The target is Rex, a bacterial redox-sensing transcriptional repressor, or possibly just one domain of it.

Target sequence: MLVKENKIGIGIITVPAESAQLMADLFVKNGITALWNFAPVRLNVPADVVVQNENLASSLAVLSQRIKQQKEK

The binder is an antibody Fv, numbered sequentially along each chain.

Starting design: VH: EVQLVESGGGLVKPGGSLRLSCAASGFTFSDAWMNWVRQAPGKGLEWVGRITSKAGGAPTDYAAPVKGRFTISRDDSKNTLYLQMNSLKSEDTAVYYCTTGLVDESTGQTEEYWGQGTLVTVSS VL: QSVLTQPPSVSGAPGQRVTISCTGSSSNIGGGNNVYWYQQLPGTAPKLIIYGNDERPSGVPDRFSASKSGPSASLAITGLQAEDEADYYCQSIDISDEFGRVFGTGTKVTVL

Predicted starting complex, target first:
């Protein structure tokens, strides 16, 4: 689990899904303007906050499919 | 009940100054990010600037047309947001709204509250 | 300062469906930033009707819906009613402009 505080307004969320919204709320209360979310949940934030979502499980699924496709050739 | 009430609008000549206030109630003001948004008569919405929470150190950001002329501040002991407008120009004529975005912790829904606005007229 | 482009007006008869487009750039909607929609009835302050691209606040009828694709977003109003006659604005965050709110140019919906 990586929680990073950044004075220029970027908060990184690597916590499990059940804790992600709590971390987002804490970042926002502390004036963080942008969230980089690695948790597999949708975050609810005020309209001023930018959220970049990453989906590591989806990225792994895409890689697995590419490997399968290569084996078929 | 969340309420935002703007005041301090009026007629001012170009080059003049005016201070707007926004009285807030019904939410934890110190946690809130506050914005000023303006609307010239018959025109669309235009963002003016923002001040973040007290815990975040209350940094401010401004739209380019007002940067250097407008200053946003907050007094959390009075639950009041301010907009100090200096060096006013005719293009600053607008209704000025204060607004806040909140996430309701019990429902998880995003809500936004707007005041009814205060008119600033900059005219010779 | 960036702006989101909307058609100036759309119209429809009662009961019809109307849509409002909102087009941005790579520094806002095209970069994946969320889109918010506001309804402004004549003489009143704007009211949030869509947040987070497609969610409705409590009290907003389900005949309002929205979606986002690439640099564009769309608001749809089905079952158009006289009280829907208003100005509608989209909004996002522009990362090239102090992470400021950027509003659309506004669309007047007329009910015929």
């Amino acid at each position: 689990m990586l929680v990073k505080e950044n004075k220029i307004g970027i908060g990184i969320i690597t916590v499990p899904a059940e804790s992600a919204q709590l971390m987002a709320d804490l970042f926002v209360k502390n004036g963080i303007t942008a969230l980089w979310n690695f948790a597999p949940v949708r975050l609810n934030v005020p309209a001023d906050v930018v959220v970049q979502n990453e989906n590591l499980a989806s990225s792994l699924a895409v890689l697995s499919q590419r490997i399968k496709q290569q084996k078929e050739k | 009940e969340v309420q935002l009430v703007e005041s301090g609008g009026g007629l001012v000549k170009p080059g003049g100054s005016l201070r707007l206030s926004c009285a807030a109630s019904g939410f934890t003001f110190s946690d809130a990010w506050m914005n000023w948004v303006r609307q010239a008569p018959g025109k669309g919405l235009e963002w003016v600037g923002r001040i973040t929470s007290k815990a975040g150190g209350a940094p401010t950001d401004y739209a380019a047309p007002v940067k250097g002329r407008f200053t946003i501040s907050r007094d959390d002991s009075k639950n009041t947001l301010y907009l100090q407008m200096n060096s006013l120009k005719s293009e600053d004529t607008a209704v000025y709204y204060c607004t806040t975005g909140l996430v309701d912790e019990s429902t998880g829904q995003t809500e936004e509250y707007w005041g009814q606005g205060t008119l600033v007229t900059v005219s010779s | 300062q960036s702006v989101l482009t909307q058609p100036p007006s759309v119209s429809g008869a009662p009961g019809q469906r109307v849509t409002i487009s909102c087009t941005g750039s790579s520094s806002n909607i095209g970069g994946g930033n969320n889109v918010y929609w506001y309804q402004q009835l004549p003489g009143t302050a704007p009211k949030l009707i869509i947040y987070g691209n497609d969610e409705r606040p409590s009290g907003v009828p389900d005949r309002f819906s929205a979606s986002k694709s690439g640099p564009s977003a769309s608001l749809a109003i089905t079952g158009l009613q006289a009280e829907d006659e208003a100005d509608y604005y989209c909004q996002s965050i522009d990362i090239s402009d102090e992470f400021g709110r950027v509003f659309g140019t506004g669309t007047k919906v007329t009910v015929l």

The site on the target runs from the end of a helix (Val28 to Asn30) into a loop (Gly31 to Thr33), and takes in a second loop (Arg42 to Val49) and the strand residue Val50. Every structure here, and every gain, loss or tie, is a computational estimate rather than a measurement.

At the start, heavy-chain Trp33 lies across both target loops and hydrogen-bonds to the backbone of target Val28. Heavy-chain Asn35 and Arg50 and light-chain Arg101 converge on target Asp48, while light-chain Asp54 and Glu55 pair with target Arg42. This design is the first running best.

Step 1 changes heavy-chain alanine 55 to proline and glutamate 105 to proline. Ala55 grazes target Lys29 and Asn30, and Glu105 has no steady contact. The variant is predicted to associate as readily as the running best, which stays. Pro55 rests against both target residues and Pro105 remains free, so the closer contact brings no evident benefit.

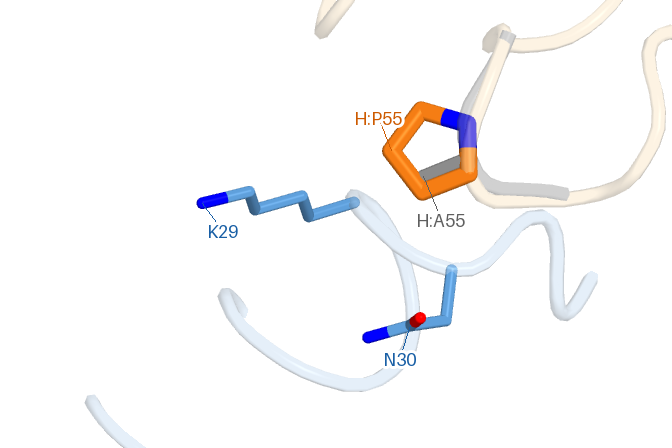
Heavy-chain alanine 55 to proline beside target Lys29 and Asn30, with the old side chain gray, the new one orange and target residues blue. These views use one predicted model apiece and draw its polar contacts as dashes; the text follows the consensus of the predictions, so the two can differ.

Step 2 changes heavy-chain alanine 55 to valine and glycine 101 to leucine. Ala55 skims target Lys29 and Asn30, and Gly101 skims target Pro46. The pair weakens predicted binding and is dropped. No reliable pose emerges. Leucine may crowd a space that suits glycine, but valine could equally be responsible.

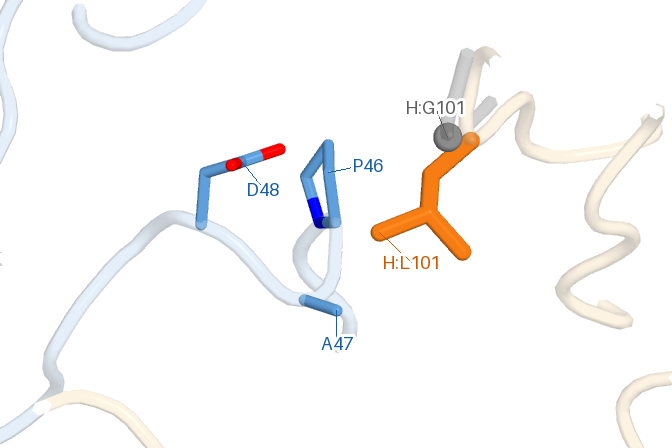
Heavy-chain glycine 101 to leucine, laid onto the earlier pose near target Pro46, Ala47 and Asp48.

Step 3 changes heavy-chain glycine 108 to leucine and light-chain serine 96 to leucine. Gly108 hydrogen-bonds through its backbone to target Asn44, while Ser96 has no lasting contact. The modelled association seems to hold, and the running best stands. Leu108 keeps the bond and reaches target Gln21, Leu96 stays unengaged, and light-chain Phe99 picks up target Ile8. Position 108 apparently has room for a side chain.

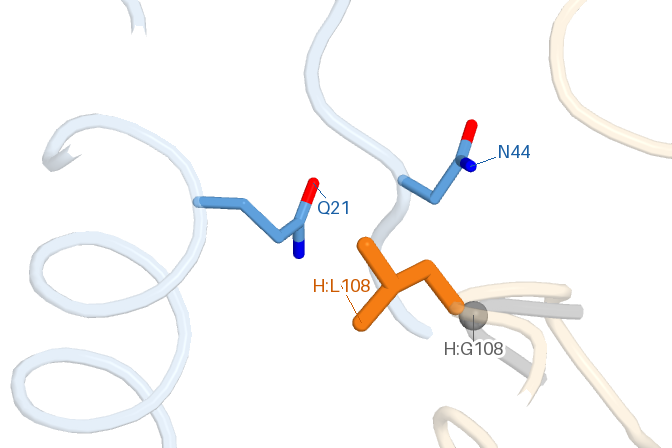
Heavy-chain glycine 108 to leucine, with target Gln21 and Asn44.

Step 4 changes heavy-chain asparagine 35 to aspartate, at a hydrogen bond to target Asp48. The variant likely ranks below the running best in predicted binding and is set aside. Its pose is uncertain, but the chemistry suggests a reason: an amide can donate a hydrogen bond to a carboxylate, whereas a second carboxylate repels it.

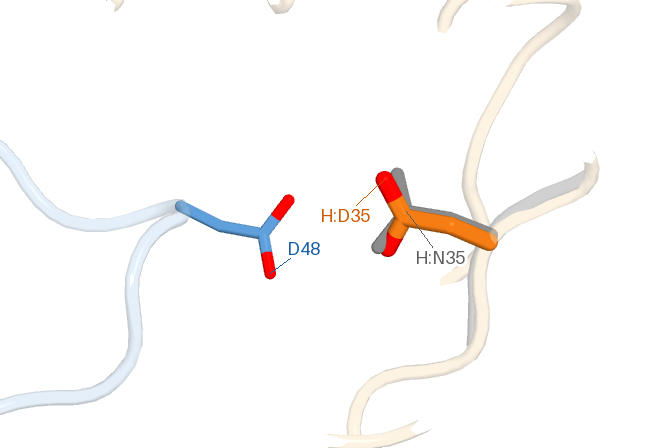
Heavy-chain asparagine 35 to aspartate, laid onto the earlier pose beside target Asp48.

Step 5 changes heavy-chain threonine 52 to arginine and leucine 102 to arginine. Thr52 only brushes target Gly31, and Leu102 has no steady partner. Modelling suggests a large gain in affinity, and this becomes the running best. Arg52 hydrogen-bonds to the backbone of target Gly31 and lies against Gly31 and Thr33, while Arg102 just reaches target Pro46. Light-chain Tyr36 and Gln91 gain hydrogen bonds to the backbones of target Pro46 and Ala47 respectively, although light-chain Arg101 loses its salt bridge. Arginine's reach and donor groups plausibly suit exposed loop backbone, but neither mutation is tested alone.

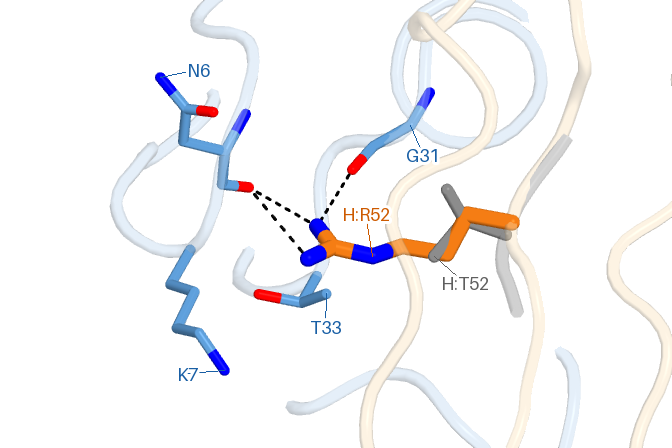
Heavy-chain threonine 52 to arginine, with target Asn6, Lys7, Gly31 and Thr33.

Step 6 changes heavy-chain tryptophan 33 to threonine, plus light-chain asparagine 33 to methionine, aspartate 54 to glutamine and arginine 101 to histidine. Trp33 spans both target loops, Asn33 touches target Val50, Asp54 pairs with target Arg42, and Arg101 grazes target Ala47 and Asp48. Built from the running best, this variant is predicted to be much the weaker binder and is discarded. It adopts a different pose, with the new threonine on target Asn30, methionine on target Pro46, histidine on target Lys29 and glutamine unpartnered. Removing a broad ring and a salt bridge together probably leaves too little to fix the original orientation.

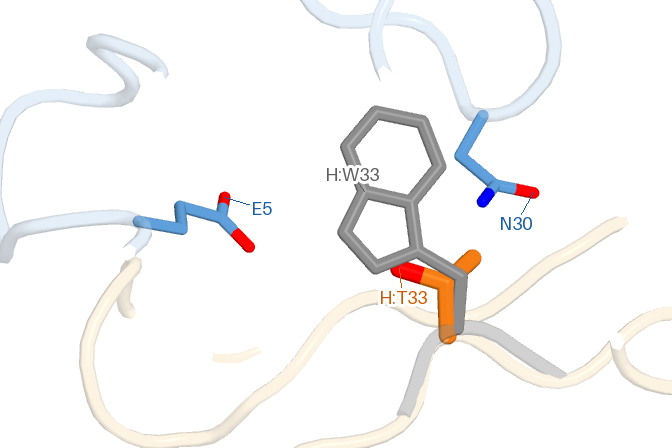
Heavy-chain tryptophan 33 to threonine, with the old binder laid onto the new pose near target Glu5 and Asn30.

Step 7 changes heavy-chain threonine 110 to valine and glutamate 112 to aspartate, plus light-chain glycine 31 to alanine and glutamate 98 to asparagine. Thr110 hydrogen-bonds to the backbone of target Val45, Glu112 brushes target Ala47, Gly31 brushes target Gln52, and Glu98 is free. The variant is expected to associate about as readily as the running best and is not kept. Val110 sits against target Asn44, the other three make no steady contact, and light-chain Arg101 regains its salt bridge to target Asp48. The threonine's hydrogen bond seems replaceable in this company.

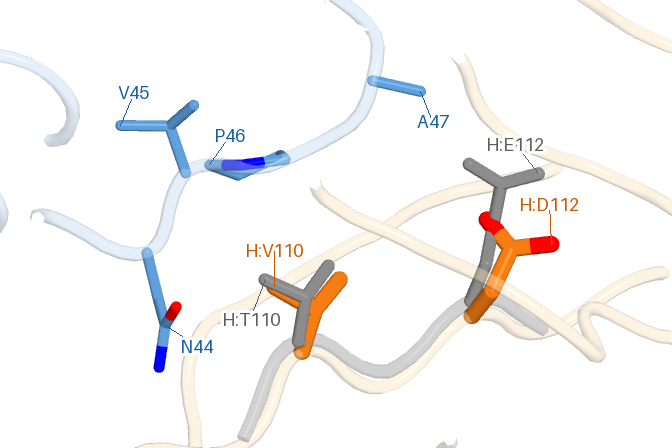
Heavy-chain threonine 110 to valine and glutamate 112 to aspartate, with target Asn44 through Ala47.

Step 8 changes light-chain isoleucine 93 to proline, where the isoleucine touches target Ala47, Asp48 and Val50. The mutation improves predicted binding and is carried forward. Pro93 keeps only Asp48 and Val50, but its light-chain neighbours close in: Ile95 on target Val50, Phe99 on target Thr33 and Arg101 on target Asp48. Proline restricts the backbone and may hold CDR-L3 in a better-fitting shape.

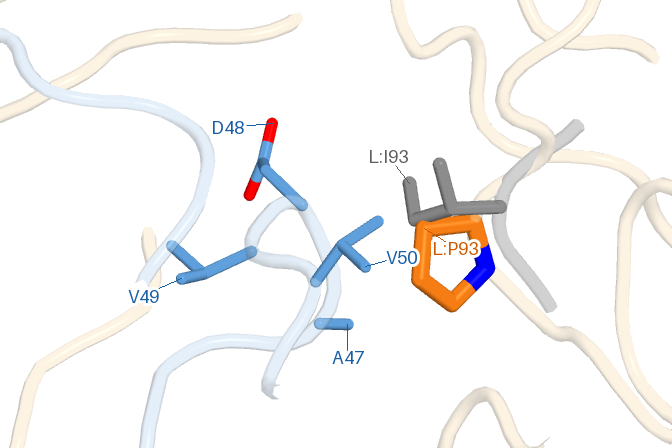
Light-chain isoleucine 93 to proline, with target Ala47 through Val50.

Step 9 changes light-chain arginine 101 to glycine, removing a side chain that lies against target Asp48. The modelled association seems to deteriorate sharply, so arginine stays. No dependable pose results. Glycine plausibly leaves a gap, withdraws positive charge from beside the aspartate and loosens the loop.

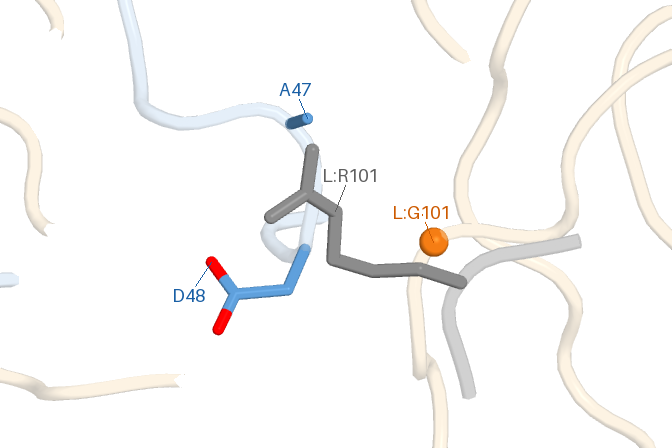
Light-chain arginine 101 to glycine, with target Ala47 and Asp48.

Step 10 changes heavy-chain aspartate 31 to methionine and glycine 56 to phenylalanine, plus light-chain tyrosine 51 to phenylalanine and phenylalanine 99 to tryptophan. Asp31 forms a salt bridge with target Lys29, and Gly56 skims target Lys29 to Gly31. Tyr51 touches target Asn44, and Phe99 covers target Thr33, Ala34 and Val50. The variant likely ranks far below the running best in predicted binding and is dropped. Without a trustworthy pose, the lost charge pair and the added bulk both remain possible causes.

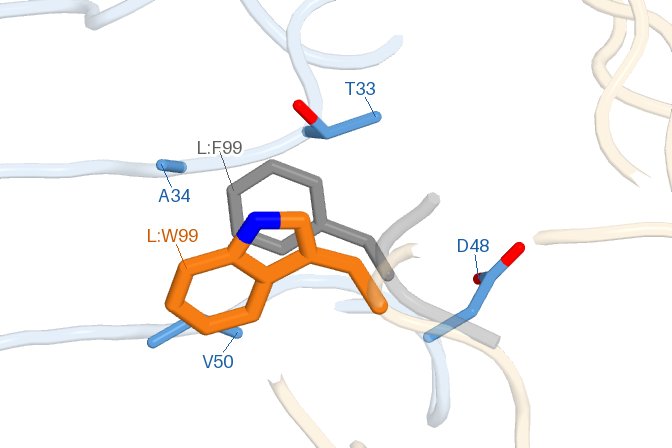
Light-chain phenylalanine 99 to tryptophan, with target Thr33, Ala34, Asp48 and Val50.

Step 11 changes heavy-chain glycine 108 to glutamate, at the backbone hydrogen bond to target Asn44. Modelling suggests a loss of affinity, and the running best is unchanged. Glu108 makes no steady contact, heavy-chain Val103 leaves target Asn44 and Val45, and heavy-chain Thr110 loses its bond to target Val45. CDR-H3 appears to lift away. Since leucine fitted at 108 in step 3, size alone is an unlikely cause.

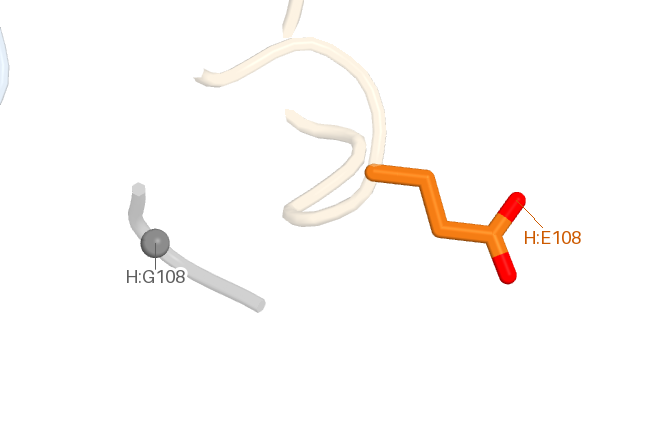
Heavy-chain glycine 108 to glutamate, with the old binder laid onto the new pose and no target residue close enough to draw.

Step 12 changes heavy-chain glycine 56 to aspartate and arginine 102 to phenylalanine, plus light-chain glycine 31 to asparagine and phenylalanine 99 to asparagine. Gly56 grazes target Lys29 to Gly31, Arg102 grazes target Pro46, and light-chain Gly31 grazes target Gln52. Phe99 rests on target Thr33, Ala34 and Val50. This variant is computed to be a far weaker binder and is discarded. Its placement is unresolved. Asparagine is a poor substitute for a ring on a largely nonpolar patch, though any of the four mutations could contribute.

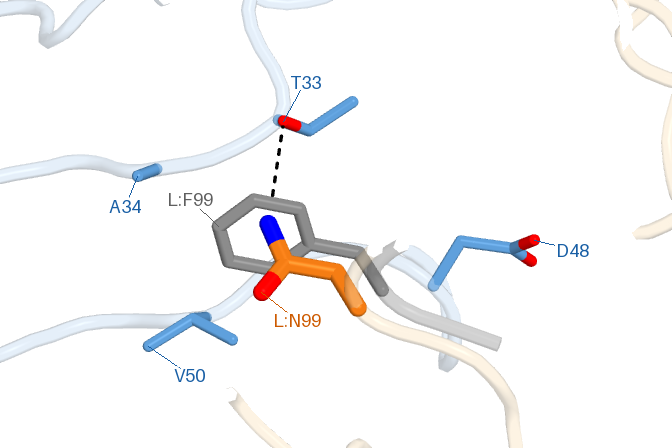
Light-chain phenylalanine 99 to asparagine, with target Thr33, Ala34, Asp48 and Val50.

Step 13 changes heavy-chain glycine 108 to glutamate and threonine 110 to valine, plus light-chain aspartate 97 to valine and glutamate 98 to leucine. Gly108 bonds to target Asn44 and Thr110 to the backbone of target Val45, while neither light-chain acid has a steady contact. The variant is predicted to associate more readily and becomes the running best.

Glu108 now keeps the backbone bond and touches target Gln21, and Val110 leans on target Asn44. Val97 is free, and Leu98 just reaches target Thr33 and Asp48. Heavy-chain Val103 moves from target Asn44 to Asp25, while heavy-chain Arg50 and light-chain Ile95 lose some packing. Glu108 fared worse alone and Val110 was part of a tie, so context matters. Valine may reseat CDR-H3, or removing two acids may ease the approach to target Asp48.

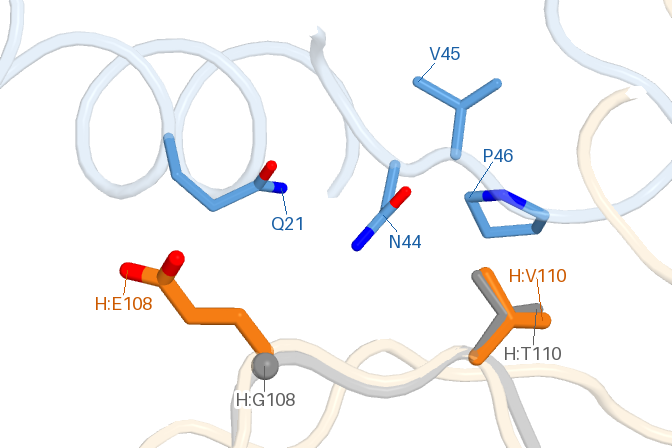
Heavy-chain threonine 110 to valine and glycine 108 to glutamate, with target Gln21 and Asn44 through Pro46.

Step 14 changes heavy-chain glycine 56 to tyrosine and glutamate 108 to threonine. Gly56 skims target Lys29 to Gly31, and Glu108 engages target Gln21 and Asn44. The pair weakens predicted binding and is not kept. Tyr56 lies against target Asn30 and Gly31, and Thr108 preserves both contacts, so the contacts do not explain the loss. Every variant replacing Gly56 has fared worse, hinting that the loop needs glycine's backbone freedom, but each carried other mutations.

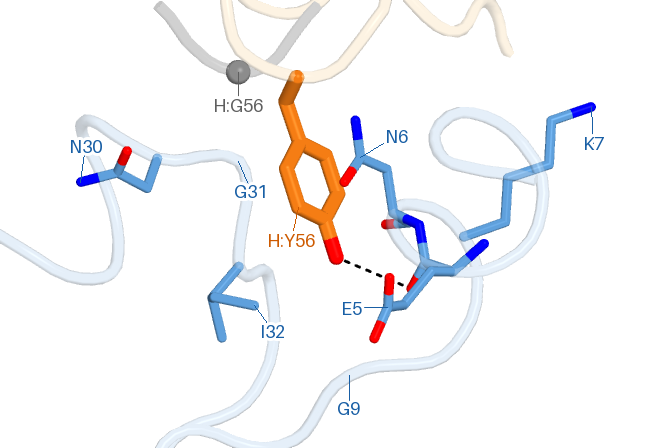
Heavy-chain glycine 56 to tyrosine, with nearby target residues including Asn30, Gly31 and Ile32.

Step 15 changes heavy-chain arginine 52 to leucine, plus light-chain tyrosine 36 to leucine, leucine 98 to arginine and phenylalanine 99 to asparagine. Arg52 bonds to the backbone of target Gly31, and Tyr36 to that of target Val45 and Pro46. Leu98 brushes target Thr33 and Asp48, and Phe99 covers target Thr33, Ala34 and Val50. The modelled association seems to deteriorate greatly, and the variant is dropped.

The pose shifts, putting Leu52 on target Asp25 and Lys29, Leu36 on target Ala47 and Asp48, and Arg98 near target Lys29 and Asn30. Asn99 bonds to the backbone of target Lys29 and Gly31. Light-chain Arg101 recovers its salt bridge, but heavy-chain Asn35 releases target Asp48 and light-chain Gly52 releases target Arg42. Leucine side chains cannot hydrogen-bond, which probably helps the binder slide.

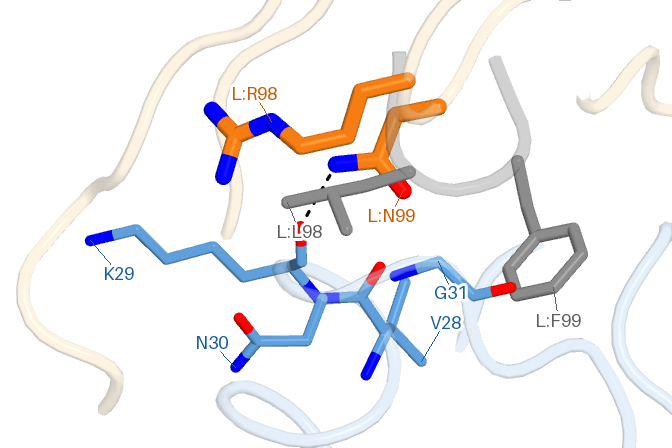
Light-chain phenylalanine 99 to asparagine and leucine 98 to arginine, with the old binder laid onto the new pose near target Val28 through Gly31.

Step 16 changes heavy-chain asparagine 35 to phenylalanine and light-chain tyrosine 36 to lysine. Asn35 bonds to target Asp48, while Tyr36 bonds to the backbone of target Val45 and Pro46 and lies against Pro46 and Ala47. The variant likely ranks far below the running best in predicted binding and is set aside. No convincing pose forms. Phenylalanine, like aspartate earlier, offers Asp48 no donor, and lysine lacks the flat face that presumably suits Pro46.

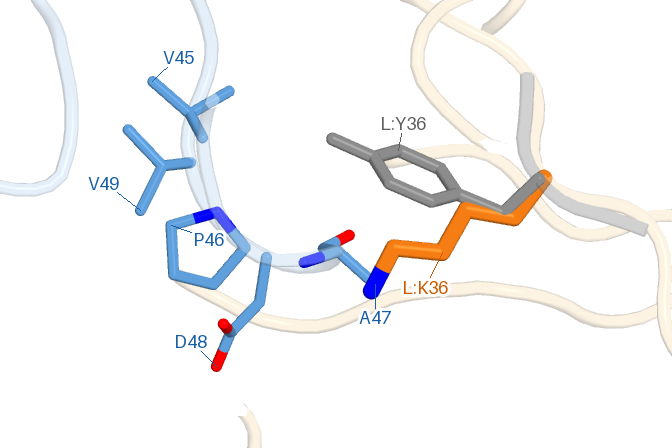
Light-chain tyrosine 36 to lysine, laid onto the earlier pose along target Val45 through Val49.

Step 17 changes heavy-chain serine 53 to glycine and glutamate 112 to leucine. Ser53 hydrogen-bonds to the backbone of target Lys29, and Glu112 grazes target Ala47. Modelling suggests a large loss of affinity, so neither is kept. Both new residues lack steady contacts, and as the pose shifts, heavy-chain Glu108 and Val110 come off the target. The missing hydroxyl may matter, or Leu112 may disturb CDR-H3.

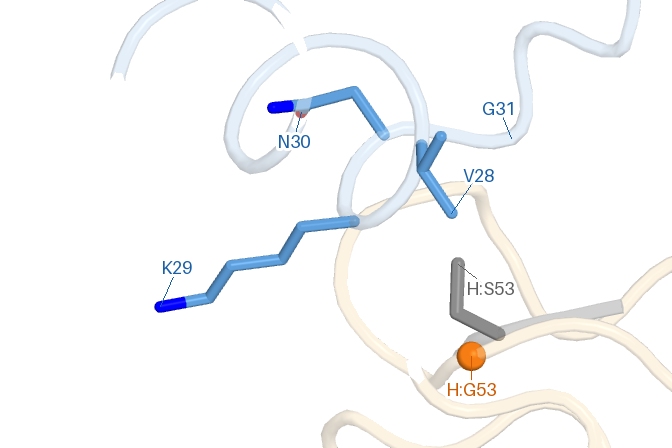
Heavy-chain serine 53 to glycine, with target Val28 through Gly31.

Step 18 changes heavy-chain serine 53 to asparagine, at the same bond to the backbone of target Lys29. This variant is predicted to be the weaker binder, and serine stays. Asn53 keeps the bond, and heavy-chain Glu105 even gains a salt bridge to target Lys29, so the contacts leave the result unexplained. A compact donor may simply fit the helix end best.

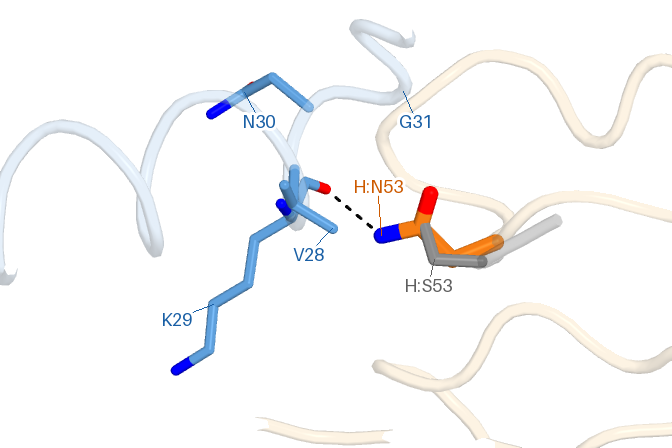
Heavy-chain serine 53 to asparagine, with target Val28 through Gly31.

The best design overall is that of step 13, which has a confidently modelled interface and is predicted to bind far better than the start. It carries heavy-chain Arg52, Arg102, Glu108 and Val110, with light-chain Pro93, Val97 and Leu98.

Final design: VH: EVQLVESGGGLVKPGGSLRLSCAASGFTFSDAWMNWVRQAPGKGLEWVGRIRSKAGGAPTDYAAPVKGRFTISRDDSKNTLYLQMNSLKSEDTAVYYCTTGRVDESTEQVEEYWGQGTLVTVSS VL: QSVLTQPPSVSGAPGQRVTISCTGSSSNIGGGNNVYWYQQLPGTAPKLIIYGNDERPSGVPDRFSASKSGPSASLAITGLQAEDEADYYCQSPDISVLFGRVFGTGTKVTVL

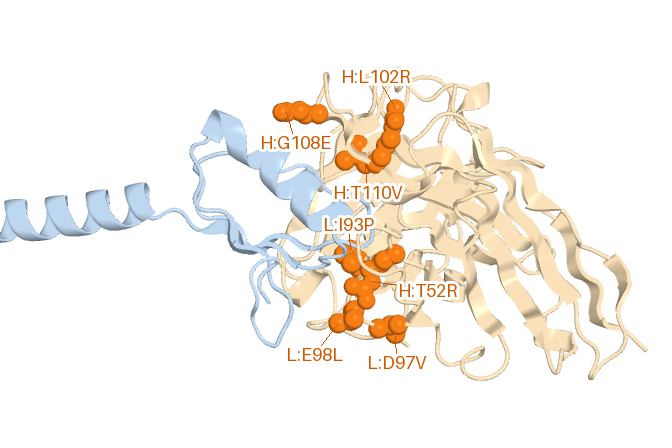
The whole final complex, with the target pale blue, the binder pale orange and side chains that differ from the start as orange spheres.

The predictions favor a binder that holds both target loops at once, with the broad ring of heavy-chain Trp33 between them. Around target Asp48 they favor donors and positive charge: heavy-chain Asn35 and Arg50, and light-chain Arg101. Exposed target backbone suits donors of the right reach, short heavy-chain Ser53 at Lys29, long heavy-chain Arg52 at Gly31, and light-chain Tyr36 and Gln91 along Val45 to Ala47. The patch around target Val50 suits nonpolar light-chain Pro93 and Phe99, and target Arg42 keeps its acidic partners, light-chain Asp54 and Glu55.

The predictions disfavor an acid at heavy-chain 35, glycine at light-chain 101, asparagine at heavy-chain 53 and, less certainly, any replacement of heavy-chain Gly56. They favor heavy-chain Glu108 only alongside its companion mutations, and they give no reason to count an added contact as a gain in itself.